Mutations in a nanobody designed against a halobacterial DUF3006 family protein

Target, a DUF3006 family protein from Halobacteria: MSTYTAVVDRIVDGETAVLLLEESDGHDTQLDLPAGDLPTDAQREGAVLTVTLVDGAVTSIQYQPTATHERRESAQKRLDRLSTPLRERNEESADDGAEHDS

Starting nanobody (VHH): DVQLVESGGGVVQPGGSLRLSCVASGYTGNIDIMGWYRQAPGKEREKVAHIDNRDRTDYADSAKGRFTISRDESKNTVYLQMNSLRPEDTAAYYCRADDTPRGIIYWGQGTLVTVSS

Computed backbone of the complex, before any changes:
């Protein structure tokens, strides 16, 4: 049994969800599923999921709304820093980018 | 957690019938939709039928008129009665259960159905 954090990378033609399964070594593995195989609230780009596999087969998919919100906030903080003057911020250097949301 | 155990698959001749069963166990009180999906070799998994807590059913076009989904009184077991089976119905059949309030979809490991002479 293997459990992965995954993110919906995109929904193709409204029918296929492209997931990126996050591996422990930092490498992401792509998994394509029909969009309807996902919980309804997770059928959108950026949704964070927990995916469980047994013998290579998906046995459960759980939407993670709090993790989804946290990752969207982290991405927004990163974009906000790109809008501030680059010369000024030891905060930007000391923070080394966005806060982790996972 | 919820676990799904399918049974009732096998080998039948064209025109035959099979009844699939799926038993859900564990924390099943939030399961609001149960159903059947199938995957033929080399193809994507597709919906066959589902049933919700108000006994509303939905069928894929390929199943209408031949397959009937139903549920026992406990709501923990769902059935698929498959009649007039054809070779193109040959597939692995998977039970699915949705816990919509918690945003979880569960899958069984599948039961094989082979329709051949």
């Amino acid at each position: 049994m293997s459990t992965y954090t995954a993110v919906v990378d995109r929904i193709v033609d409204g029918e296929t969800a492209v997931l990126l399964l996050e591996e422990s070594d930092g490498h992401d593995t792509q998994l394509d599923l029909p969009a309807g195989d996902l919980p309804t609230d997770a059928q959108r780009e950026g949704a964070v999921l927990t995916v469980t596999l047994v013998d290579g087969a998906v046995t459960s998919i759980q939407y993670q709304p709090t993790a989804t919100h946290e990752r969207r906030e982290s991405a927004q903080k990163r974009l906000d820093r790109l809008s501030t003057p680059l010369r000024e911020r030891n905060e930007e250097s000391a923070d080394d980018g966005a806060e982790h949301d996972s | 957690d919820v676990q799904l155990v399918e049974s009732g698959g096998g080998v039948v001749q064209p025109g035959g019938s099979l009844r699939l069963s799926c038993v859900a166990s564990g924390y099943t009180g939030n399961i609001d939709i149960m159903g059947w999906y199938r995957q033929a070799p080399g193809k994507e998994r597709e919906k066959v039928a589902h049933i919700d807590n108000r006994d509303r059913t939905d069928y894929a076009d390929s199943a209408k008129g031949r397959f009937t989904i139903s549920r026992d009184e406990s709501k923990n077991t769902v059935y698929l009665q498959m009649n007039s089976l054809r070779p193109e119905d040959t597939a692995a059949y998977y039970c699915r259960a949705d816990d919509t309030p918690r945003g979880i979809i569960y899958w069984g490991q599948g039961t094989l159905v082979t329709v051949s002479s």

The site comprised target strand residues V54 and V58 to Y63, helical residues G36, D37, D41 and P65, and loop residues L38 and P39. Numbering is sequential along each chain and follows no antibody convention. None of these nanobodies was made or assayed, and all structures and binding effects are predictions.

In the starting model, binder G103 and I105 in CDR3 and framework W107 formed backbone-to-backbone hydrogen bonds with target Y63, I61 and T59, respectively, as paired strands do. Binder W107 also lay against target D37 and T59, and binder R45 formed a salt bridge with target D37. Each candidate was made from, and compared with, the baseline, meaning the best design at that point.

1. G103->L with I104->V ranked worse than the starting design. Binder G103 had paired with the backbone of target Y63, while I104 had rested against target Q62. The candidate could not be placed reliably on the target, so the effects of adding bulk at one position and trimming the next remained unresolved.

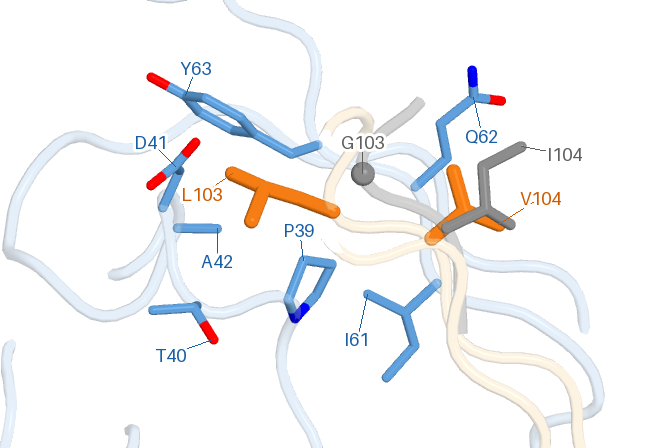
G103->L and I104->V overlaid on the baseline pose near target P39, D41, Q62 and Y63, with old side chains gray, new ones orange and target residues blue. Throughout, dashed lines are the polar contacts of just the one model drawn; the text follows the consensus of the predictions, so the two can differ.

2. R96->Q with I105->L was predicted to weaken binding. Binder R96 had hydrogen-bonded to the backbone of target G36, and I105 had lain against target L38 and P39. Glutamine is shorter than arginine and uncharged, and leucine branches differently from isoleucine. Either could have spoiled the fit, but no dependable pose emerged to show it.

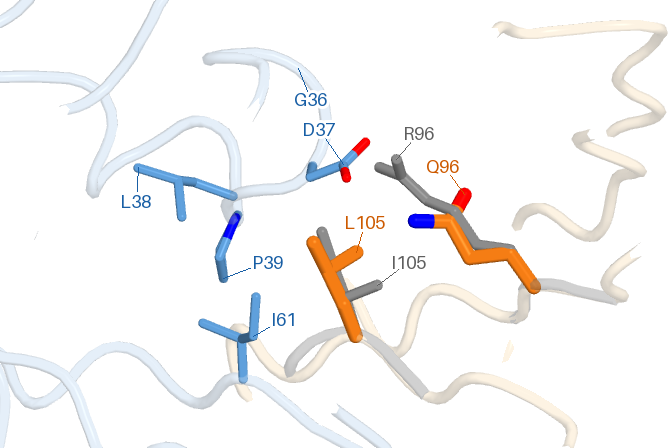
R96->Q and I105->L overlaid on the baseline pose, with target G36 to P39 and I61.

3. I104->V with I105->D gave a poorer predicted binder. Its position on the target was uncertain. Aspartate would put a charge where binder I105 had met the nonpolar target residues L38 and P39, a plausible penalty, although the smaller valine beside target Q62 may also have contributed.

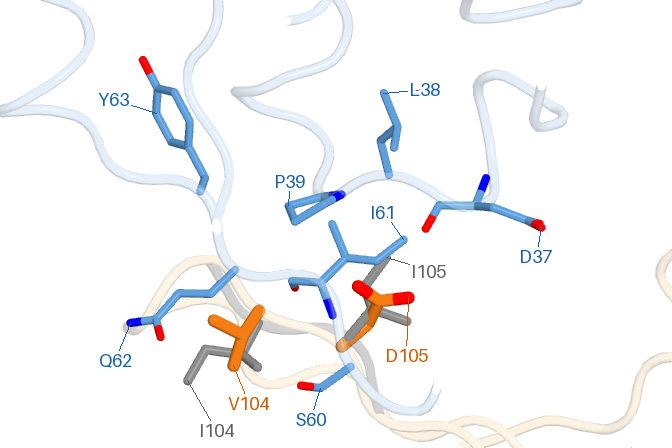
I104->V and I105->D superimposed on the baseline pose, with target L38, P39, I61 and Q62.

4. R96->E with G103->E ranked below the baseline. The mutations removed the side chain that had bonded to target G36 and introduced acidic groups near target D37 and D41. Charge repulsion was a reasonable inference, but the model offered no reliable new contacts.

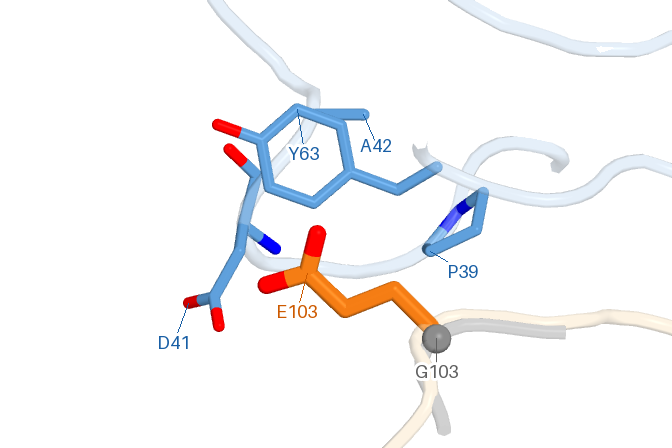
G103->E overlaid on the baseline pose, with target P39, D41, A42 and Y63.

5. Combining I105->G with Y106->W was predicted to weaken binding. Glycine removed the side chain that had covered target L38 and P39 and may have loosened the backbone paired with target I61. Tryptophan enlarged the ring that had rested on target S60. The pose was unresolved, and neither mutation could be singled out.

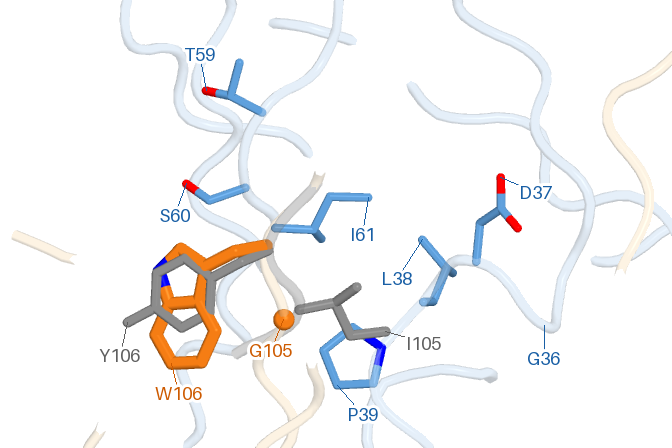
I105->G and Y106->W laid over the baseline pose, with target L38, P39 and T59 to I61.

6. G103->Y alone ranked worse. The binder's glycine had engaged target Y63 through its backbone, and tyrosine added a large ring while restricting backbone freedom. With no trustworthy placement of the candidate, the contacts did not explain the decline.

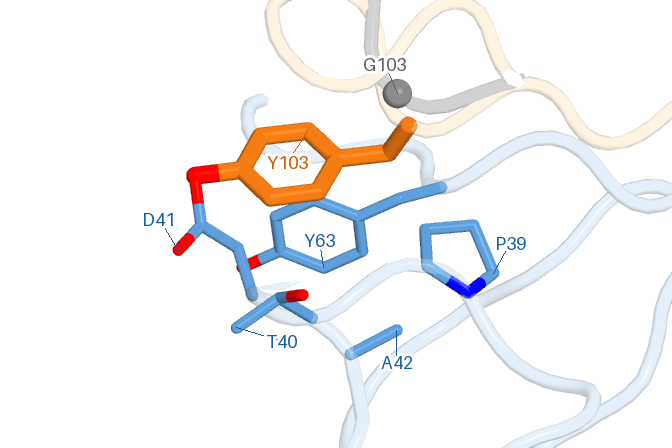
G103->Y overlaid on the baseline pose, with target P39 to A42 and Y63.

7. R102->Y with Y106->D produced a poorer predicted binder. Binder R102 had only grazed target Q62 and Y63, whereas Y106 had lain against target S60. Losing a positive charge and gaining a negative one may have suited this acidic target poorly, though the new binding geometry was uncertain.

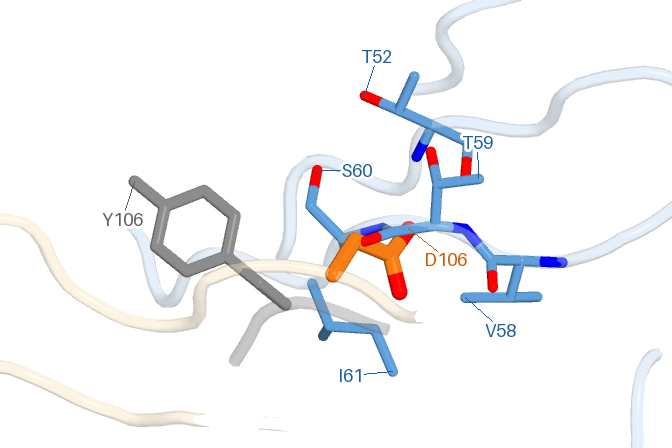
Y106->D superimposed on the baseline pose, with target T52 and V58 to I61.

8. I104->F with Y106->N ranked worse, leaving the starting design as the baseline. The original binder side chains had contacted target Q62 and S60, respectively. One became bulkier and the other smaller and more polar, but no settled pose showed which change mattered.

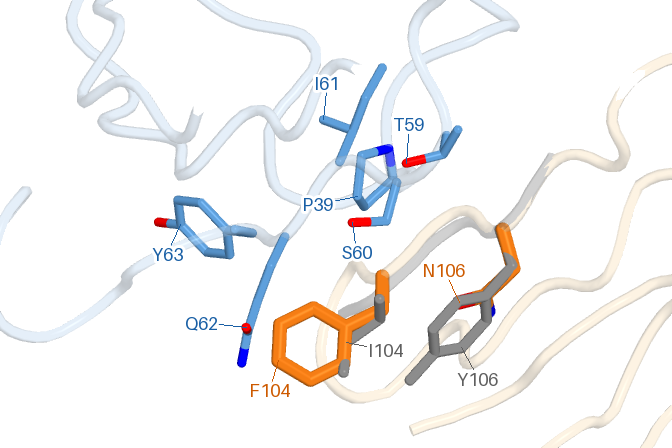
I104->F and Y106->N overlaid on the baseline pose, with target P39 and T59 to Y63.

9. M34->T with G103->Y ranked better and became the baseline. Binder Y103 kept the backbone bond to target Y63 and added packing against target D41, Y63 and P65. Binder position 34, in CDR1, had no consistent target contact before or after. Because G103->Y alone had ranked worse in candidate 6, M34->T made the difference in this pairing, perhaps by altering the nanobody's internal packing and the presentation of CDR3.

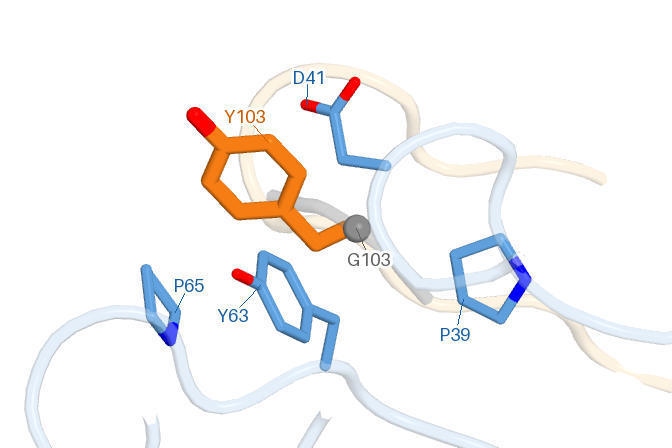
G103->Y with target P39, D41, Y63 and P65.

10. Y103->F ranked far worse. Only a hydroxyl was removed from the ring that had met target D41, Y63 and P65, yet the candidate no longer had a well-defined pose. A wholly nonpolar side chain may have been unsuitable beside target D41. However, the modelled hydrogen bond of binder Y103 came from its backbone, so the contacts did not account for so large a loss.

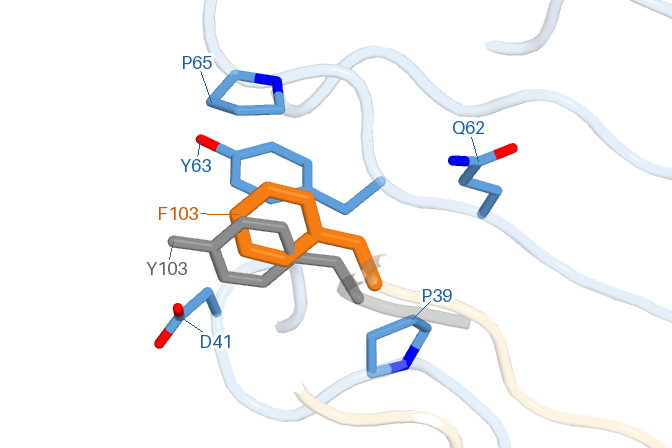
Y103->F laid over the baseline pose, with target P39, D41, Y63 and P65.

11. I104->S was predicted to strengthen binding and was carried forward. Serine still contacted target Q62, but the interface shifted elsewhere. Binder R45 exchanged its salt bridge with target D37 for a hydrogen bond to the backbone of target V58. Binder R96 took up a salt bridge with that aspartate, and binder W107 gained packing against target V58. Replacing a bulky, beta-branched residue may have let the paired strands settle differently.

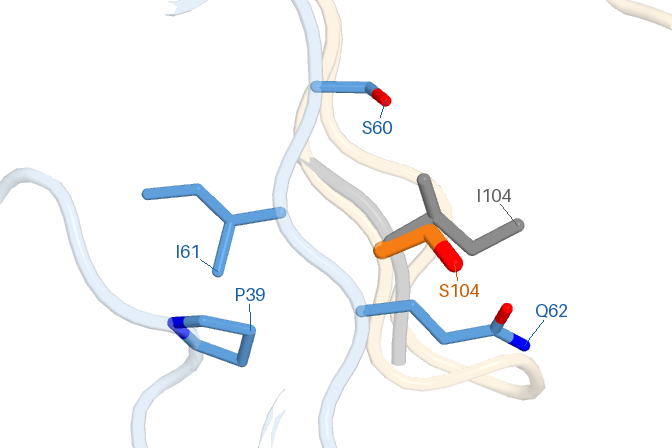
I104->S with target P39, S60, I61 and Q62.

12. R102->N with Y103->R gave a better predicted binder, which became the baseline. Binder N102 retained the hydrogen bond that the R102 backbone had by then formed with target Q62. Binder R103, like tyrosine, paired with the backbone of target Y63 and lay against target Y63 and P65. Farther away, binder framework Y37 gained a hydrogen bond to target D37. Moving the positive charge toward target D41 may have helped, but no salt bridge appeared there and neither mutation was tried alone.

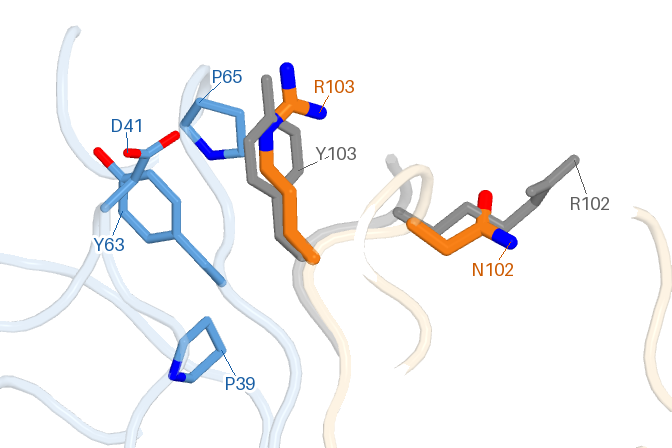
R102->N and Y103->R with target P39, D41, Y63 and P65.

13. N102->Y with R103->Y ranked worse. The tyrosines preserved the local contacts with target Q62, Y63 and P65, but binder Y37 lost its hydrogen bond to target D37. This reversed the gain in candidate 12, suggesting that the pair of positions influenced how the framework met the target.

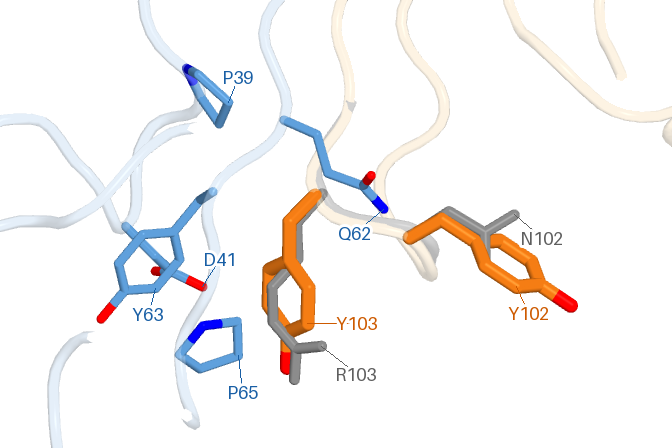
N102->Y and R103->Y with target D41, Q62, Y63 and P65.

14. S104->E with Y106->T left predicted binding about unchanged and was not retained. Binder E104 contacted target Q62 as serine had, while T106 only brushed target T59 and S60, giving up the tyrosine's packing against the latter. Unless the two effects cancelled, position 104 tolerated a longer, charged side chain and position 106 did not need a ring.

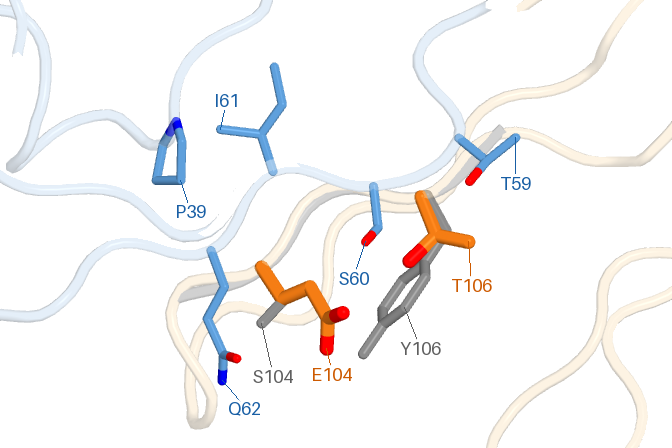
S104->E and Y106->T with target P39 and T59 to Q62.

15. S104->T was predicted to weaken binding. Contact with target Q62 persisted, but target D37 lost both its hydrogen bond with binder Y37 and its salt bridge with binder R96. The bond from binder R45 to target V58 also disappeared. Threonine is beta-branched like the original isoleucine, whereas serine and glutamate are not, so bulk next to the backbone was a plausible cause.

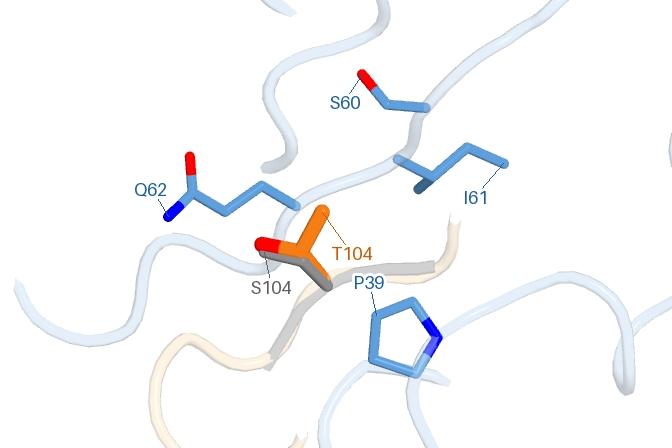
S104->T with target P39, S60, I61 and Q62.

16. R103->S with Y106->W ranked about level with the baseline, which was kept. Binder S103 maintained its contacts with target Y63, traded packing against target P65 for P39, and hydrogen-bonded to target D41. Binder W106 reached target Q62 as well as S60. These gains may have been offset by the loss of hydrogen bonds from binder Y37, R45 and N102 to target D37, V58 and Q62, respectively.

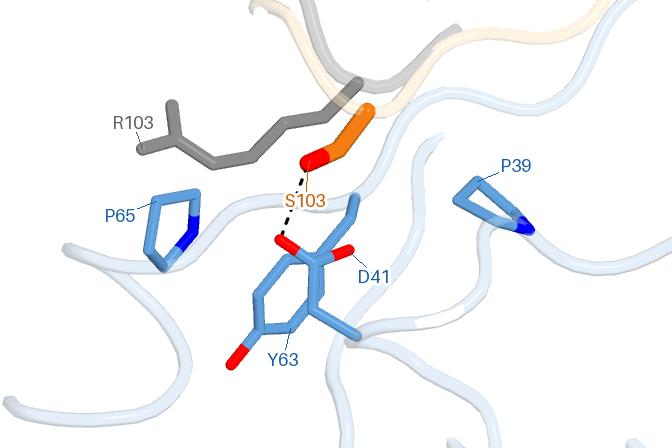
R103->S with target P39, D41, Y63 and P65.

The best design was candidate 12, which differed from the start by M34->T, R102->N, G103->R and I104->S. It ranked far better than the starting nanobody, and its interface was predicted with confidence.

Final nanobody: DVQLVESGGGVVQPGGSLRLSCVASGYTGNIDITGWYRQAPGKEREKVAHIDNRDRTDYADSAKGRFTISRDESKNTVYLQMNSLRPEDTAAYYCRADDTPNRSIYWGQGTLVTVSS

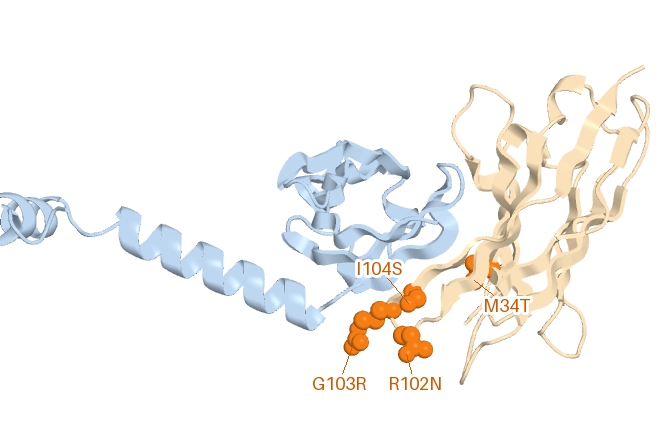
The final complex, with the target pale blue, the binder pale orange and side chains that differ from the start shown as orange spheres.

Overall, the predictions favored a binder whose backbone at positions 103, 105 and 107 paired with target Y63, I61 and T59. Hydrophobic side chains accompanied this pairing, with binder I105 against target L38 and P39, and binder W107 against target D37, V58, T59 and I61. Polar contacts completed the interface: binder Y37 and R96 engaged target D37, while binder R96 and R45 bonded to the target backbone at G36 and V58. Binder Y37, R45 and W107 were never mutated, so their roles rested on modelled contacts alone.

Among the varied binder positions, 104 favored a polar residue without beta branching, such as serine. Position 103 did best with arginine beside N102, although serine kept pace when combined with W106. Tyrosine at 103 helped only alongside T34, which every improved design carried. Position 106 appeared permissive in the improved background, accepting threonine or tryptophan in paired mutations. The predictions argued against phenylalanine at 103 and isoleucine or threonine at 104. Less directly, since these came in pairs on the starting design, they also disfavored replacing R96 or I105 and placing acidic residues at 96, 103, 105 or 106.